Scientist: The target is the zinc uptake regulation protein ZUR from Myxococcota: MVAVSQPGKPLTLDEMRAILRAKGLRATTSRVAVLEHLLQATTPVSHAELAAELGPRGWDRATLYRNLIDLTEVGLVRRADVGDHVWRFELLKEGPRHRTDEHPHFVCDECGDIQCLPDESIQIKAARGAPRSLRRRGVQIQLKGRCDRCIGP

The starting minibinder is: GHFFPFNFDFYLTPEERRIVERALERARRMGRASAAEQAEVLEEAARETGNPRARRILYFMAWILRARAQ

Predicted structure:
């Protein structure tokens, strides 16, 4: 039975299971919880952040990490490096033909908040002598500073 | 609507909901289109919007359509 979710309510367990099973994944309760957390996330989530949020529900860190890897392997989740040497995970933002790891991130160095910036929000021009990888789009753009919340009004 | 059975409104702001709804309307108006053709419409809408969460959700929805067609 396919239940229609009402506005303002999360997808049901059965709906989440149907999504996972469409790619041949076993729809365990821990995997459903990981997927739902990623649906709610606004920025890439580290394994440690996921474990802090979902660990009280009874799953250990290894189980949660395995779920992230399984979701990544089926193409539902991608792994990102936002420049802090911590692997982070997010739902796929673009189709296979898009270079999703090339969009900019802004990381607050006071509170640690991470924002995925629209492609057009910054402009970088390669000057003479710039590394060839910059012109070949072989770089990731990471901006660090204080976010609007930490700077204040 | 009824061609895409999942409602993602809980996860979206009002602005994001409007963007997603317009994309779904575009796909719905295709009539007898395949799931892959409908997914392409959602992917096109995702590329057009500047809103990062709406883009992510539209790509996820297109992924679901393609997965269910297999």
């Amino acid at each position: 039975m396919v239940a229609v979710s009402q506005p303002g309510k999360p997808l049901t367990l059965d709906e989440m299971r149907a999504i996972l099973r469409a790619k041949g994944l076993r729809a365990t309760t821990s995997r459903v919880a990981v997927l739902e957390h990623l649906l709610q996330a606004t920025t890439p989530v580290s394994h440690a952040e996921l474990a802090a949020e979902l660990g009280p529900r009874g799953w250990d860190r290894a189980t949660l990490y395995r779920n992230l890897i399984d979701l990544t392997e089926v193409g539902l989740v991608r792994r990102a490096d936002v420049g802090d040497h911590v692997w982070r995970f997010e739902l796929l933002k673009e189709g296979p033909r898009h270079r999703t790891d090339e969009h900019p991130h802004f990381v607050c160095d006071e509170c640690g908040d991470i924002q995925c910036l629209p492609d057009e929000s910054i402009q970088i021009k390669a000057a003479r002598g710039a590394p060839r990888s910059l012109r070949r789009r072989g770089v990731q753009i990471q901006l660090k500073g204080r976010c609007d919340r930490c700077i204040g009004p | 609507g009824h061609f895409f059975p999942f409602n993602f409104d809980f996860y979206l702001t009002p602005e994001e909901r409007r963007i997603v709804e317009r994309a779904l309307e575009r796909a719905r108006r295709m009539g007898r289109a395949s799931a892959a053709e409908q997914a392409e419409v959602l992917e096109e809408a995702a590329r057009e919007t500047g809103n990062p969460r709406a883009r992510r959700i539209l790509y996820f929805m297109a992924w679901i359509l393609r997965a269910r067609a297999q």

Colleague: All structures and binding effects here come from computation rather than measurement.

Scientist: Binder Arg56, in helix 3, hydrogen-bonds to the target's Ala41 backbone and rests against Leu91. Is R56Q worth synthesizing for tighter binding?

Colleague: No, it is predicted to bind far worse, with no reliable pose. Glutamine may be too short to replace arginine's contacts in this design.

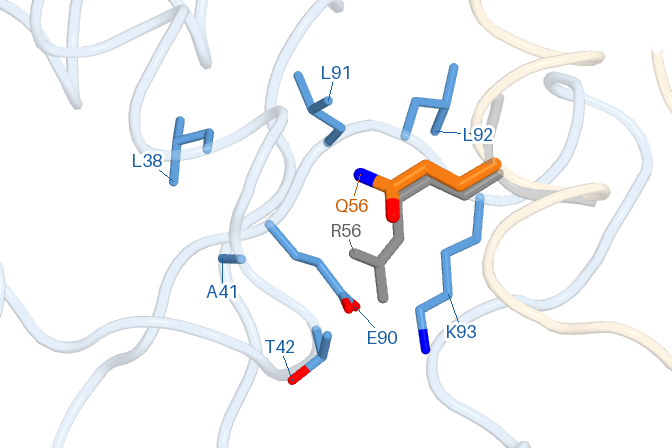
R56Q near target Ala41 and Leu91, with the old side chain gray, the new one orange and target residues blue. Only one of the repeated predictions is pictured each time, with dashes for its possible hydrogen bonds; some don't hold up in repeat predictions, and the text doesn't count them.

Scientist: What does W63Q do to affinity? Binder Trp63, also in helix 3, lies against target Lys23 and Leu76.

Colleague: It raises predicted affinity, making this candidate the current lead. Gln63 still touches Leu76 and hydrogen-bonds to Lys23 and the Gly75 backbone, so this spot seems to suit a slim polar group. Binder Phe6, Tyr11 and Arg17 also gain contacts.

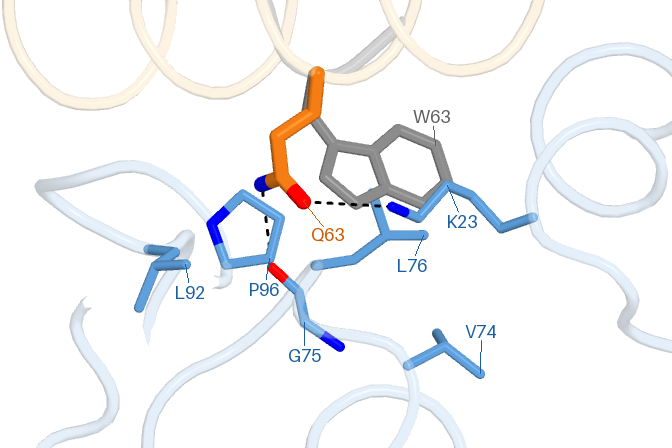
W63Q with target Lys23, Gly75 and Leu76.

Scientist: Binder Arg53, in helix 3, hydrogen-bonds to the target's Leu39 backbone. Does R53H bind more tightly or more loosely than the current lead?

Colleague: More tightly, by prediction, so it joins W63Q. His53 keeps that bond, while binder Arg56 gains one to the target's Thr42 backbone and Phe6 leaves target Ala18. Perhaps the shorter side chain lets the helix sit better.

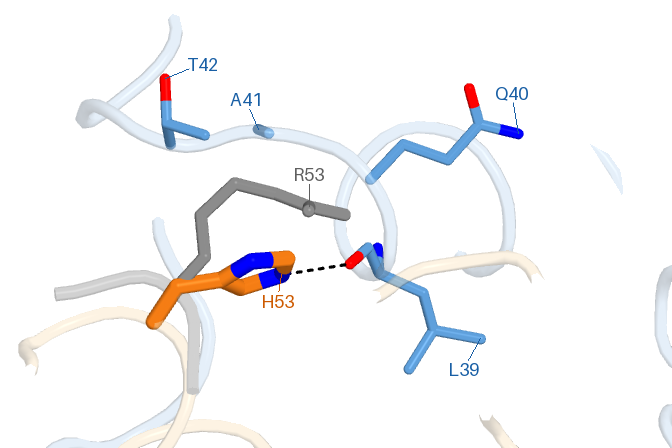
R53H with target Leu39 and Thr42.

Scientist: Binder loop residue Tyr11 touches target Pro10, Leu11, Glu36, Leu39 and Gln40, hydrogen-bonding to Glu36 and the Leu11 backbone. Does Y11R favour binding?

Colleague: It strongly disfavours predicted binding, and no dependable pose emerges. Arginine could pair with Glu36 in principle, but probably cannot replace the ring's broad packing.

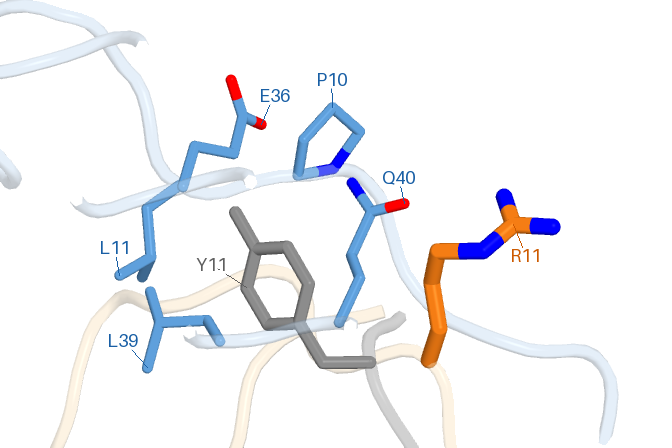
Y11R with target Pro10, Leu11 and Glu36.

Scientist: How does F8L change affinity? Phe8, in the same binder loop, sits against target Leu11 and Leu39.

Colleague: It lowers predicted affinity sharply, leaving the pose uncertain. Leucine is hydrophobic too, so the ring's size and shape probably matter.

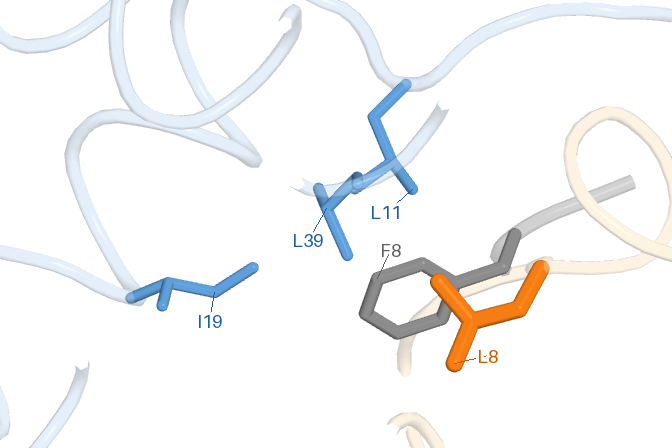
F8L with target Leu11 and Leu39.

Scientist: Binder Phe60, in helix 3, nestles among target Ile19, Leu35, Leu39, Leu76 and Leu91. What's the likely effect of F60W?

Colleague: A large predicted loss, without a convincing pose. That hydrophobic pocket may have no room for the bigger ring.

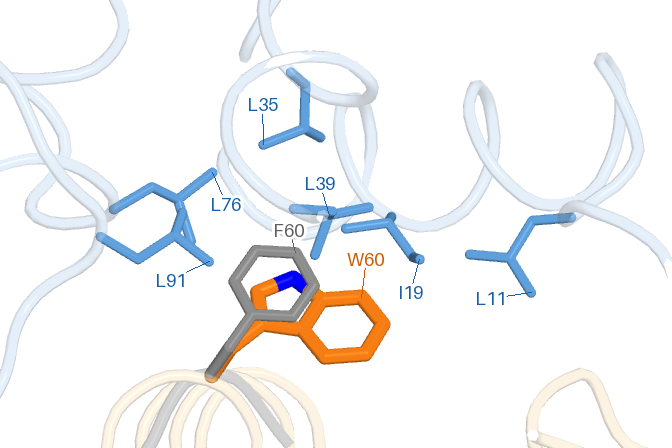
F60W with target Ile19, Leu35, Leu39, Leu76 and Leu91.

Scientist: Binder Arg56 now forms a salt bridge with target Glu90, hydrogen-bonds to the Thr42 backbone, and touches Leu91 and the like-charged Lys93. Is R56Y worth making?

Colleague: No, expect much weaker binding. Tyr56 touches and hydrogen-bonds to Lys93 but gives up the other partners, and binder Gln63 loses its bond to target Lys23. Abandoning Glu90 and Leu91 may be the main cost.

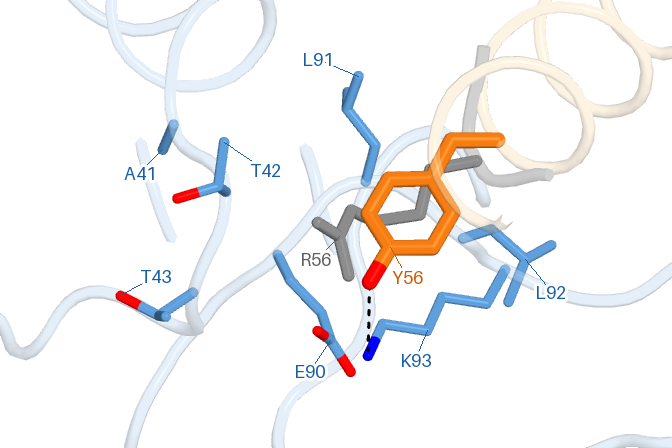
R56Y with target Thr42, Glu90, Leu91 and Lys93.

Scientist: Binder Arg17, in helix 1, touches target Pro7. What does R17H do to affinity?

Colleague: It greatly reduces predicted affinity. His17 makes no lasting contact with the target, though losing that one contact hardly explains so large a drop.

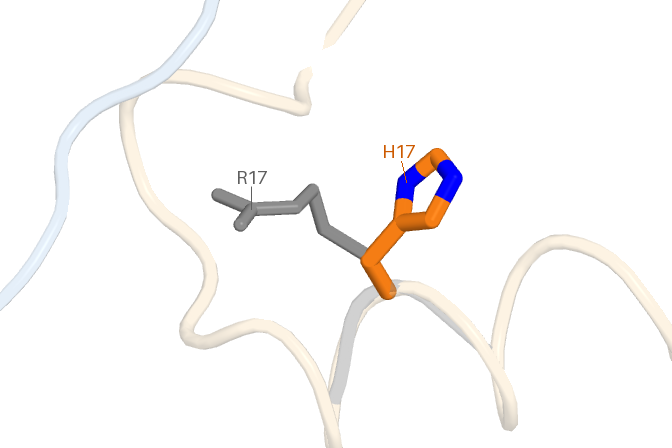
R17H, with no target residue close enough to draw.

Scientist: Back to binder Phe60, among the target's four leucines and Ile19. Is F60V tighter or looser than the current lead?

Colleague: Far looser, as modelled. Val60 reaches only Leu91. Binder Tyr11 also loses its bond to target Glu36, and Arg17 leaves target Pro7. Taken with tryptophan, this suggests a pocket sized for phenylalanine.

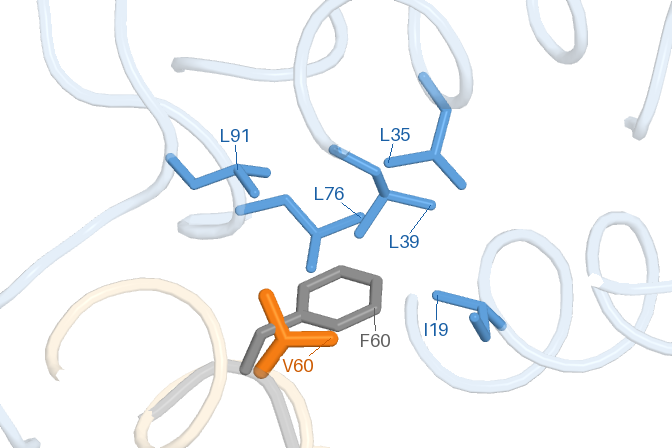
F60V with target Ile19, Leu39 and Leu91.

Scientist: Does Y11S favour or disfavour binding? It replaces the binder tyrosine lying against target Pro10 and Leu11 and bonded to Glu36.

Colleague: It heavily disfavours computed binding, with no trustworthy pose. Serine keeps a hydroxyl, but presumably lacks the reach and packing surface.

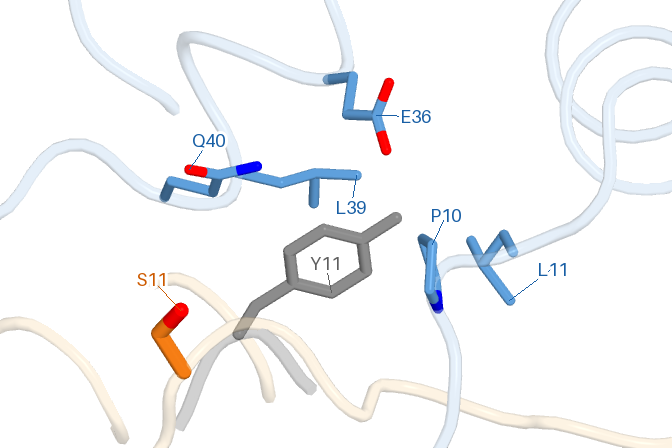
Y11S with target Pro10, Leu11 and Glu36.

Scientist: Binder Gln63 hydrogen-bonds to target Lys23 and the Gly75 backbone. How does Q63Y change affinity?

Colleague: Predicted affinity falls steeply, and the binder cannot be placed reliably. Glutamine now outperforms two aromatics here, suggesting that a flexible amide fits better than a bulky ring.

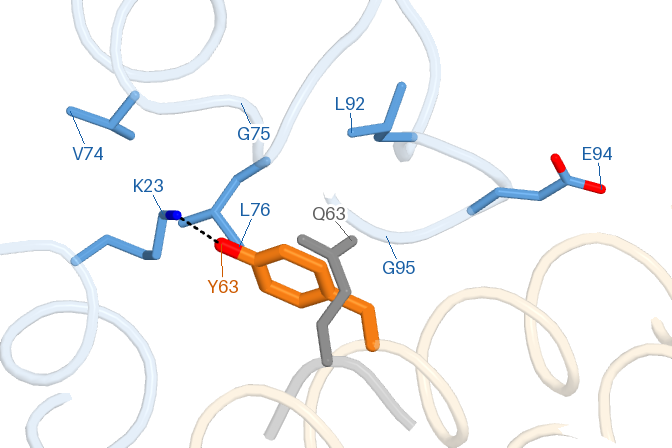
Q63Y with target Lys23, Gly75 and Leu76.

Scientist: What's the likely effect of R56Q on the current lead, where binder Arg56 engages target Thr42, Glu90, Leu91 and Lys93?

Colleague: A predicted gain, so it joins W63Q and R53H. Gln56 hydrogen-bonds to Glu90 and the Leu91 backbone and touches Leu91 and Lys93, although binder Gln63 loses its bond to target Lys23. Removing a positive charge beside Lys93 may help. The same edit fares far worse in the starting design, so it apparently needs one or both earlier edits.

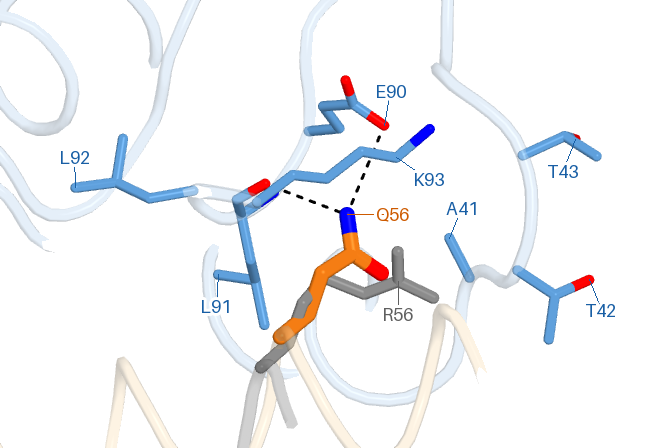
R56Q with target Glu90, Leu91 and Lys93.

Scientist: Binder Ile64, in helix 3, rests on target Ile19. Would I64G be worth synthesizing?

Colleague: No, predicted binding is far weaker and the pose is unresolved. Glycine removes the hydrophobic side chain and may also loosen the helix.

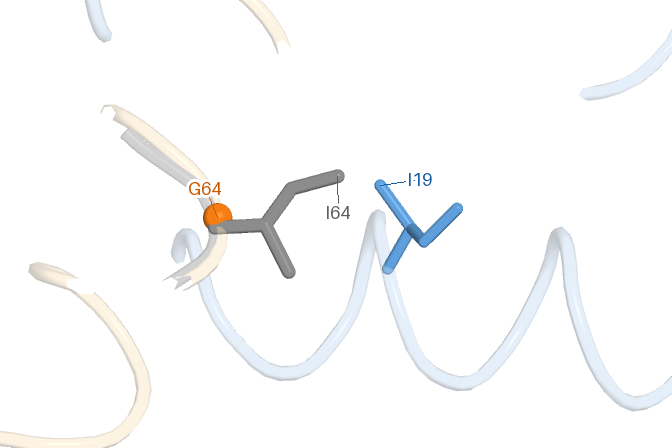
I64G with target Ile19.

Scientist: Binder Tyr11 still spans target Pro10, Leu11, Glu36, Leu39 and Gln40. What does Y11A do to affinity?

Colleague: It cuts predicted affinity severely, giving no credible pose. A methyl group probably covers too little of that surface and cannot hydrogen-bond to Glu36.

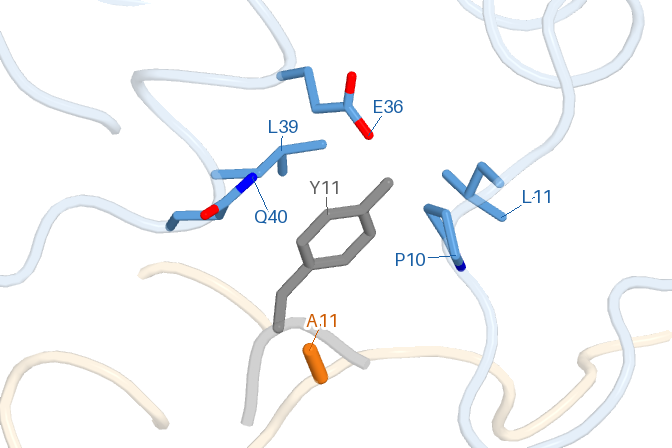
Y11A with target Leu11, Glu36 and Leu39.

Scientist: Binder His53 hydrogen-bonds to the target's Leu39 backbone and touches Thr42. Does H53F bind more tightly or more loosely?

Colleague: Much more loosely, the predictions say, with no settled pose. Arginine and histidine side chains can both donate a hydrogen bond, whereas phenylalanine's cannot, which may be why.

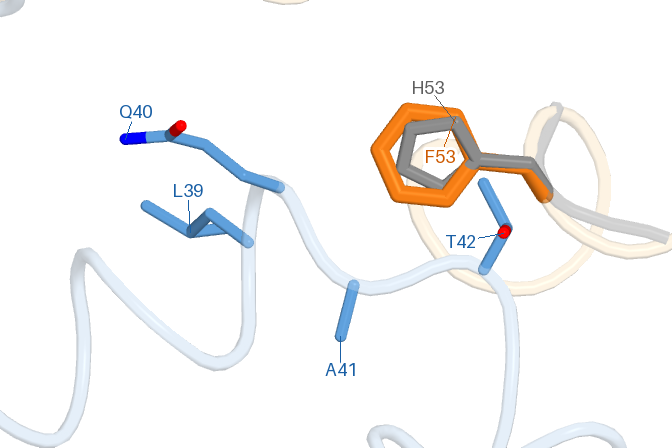
H53F with target Leu39 and Thr42.

Scientist: Does Y11G favour binding? Binder Tyr11 retains its packing and its bonds to target Glu36 and the Leu11 backbone.

Colleague: It strongly disfavours predicted binding, and the pose is undetermined. Like arginine, serine and alanine, glycine lacks the hydroxyl-bearing ring this site seems to need.

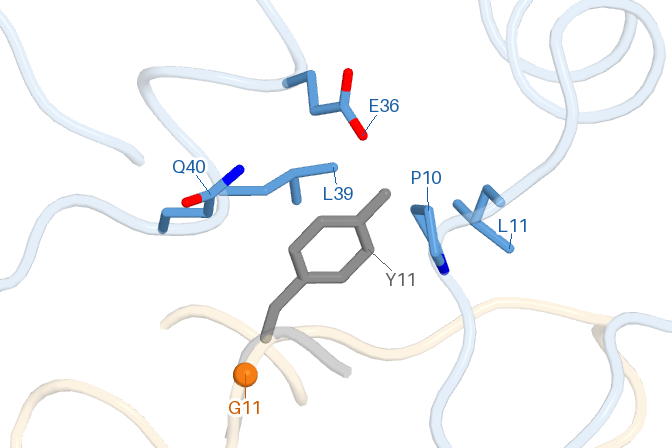
Y11G with target Pro10, Leu11 and Glu36.

Scientist: Which design is best overall?

Colleague: R53H+R56Q+W63Q, which has a confidently modelled interface and is predicted to bind far better than the start. Its sequence is: GHFFPFNFDFYLTPEERRIVERALERARRMGRASAAEQAEVLEEAARETGNPHARQILYFMAQILRARAQ

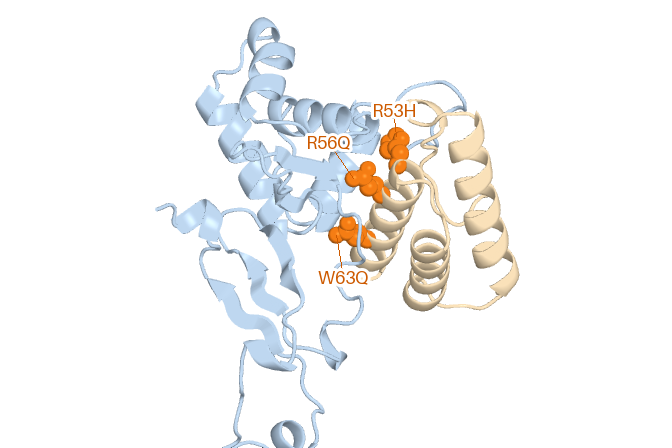
The final complex, with the target pale blue, the binder pale orange and the edited side chains as orange spheres.

Scientist: What does this target want from a binder?

Colleague: The predictions favour a closely fitted hydrophobic core: binder Phe60 in the target's leucine-rich pocket, Phe8 against Leu11 and Leu39, Ile64 on Ile19, and Tyr11 combining ring packing with a bond to Glu36. Binder Phe6, Phe10 and Tyr59 add packing, though no edit tests them.

Around that core, they favour modestly sized hydrogen-bonding side chains: binder His53 at the target's Leu39 backbone, Gln63 at the Gly75 backbone and, with those two in place, Gln56 at Glu90 and Leu91. They argue against shrinking the core residues, enlarging Phe60, replacing Tyr11, swapping Arg17 for histidine, or putting phenylalanine at binder position 53 or tyrosine at 56 or 63.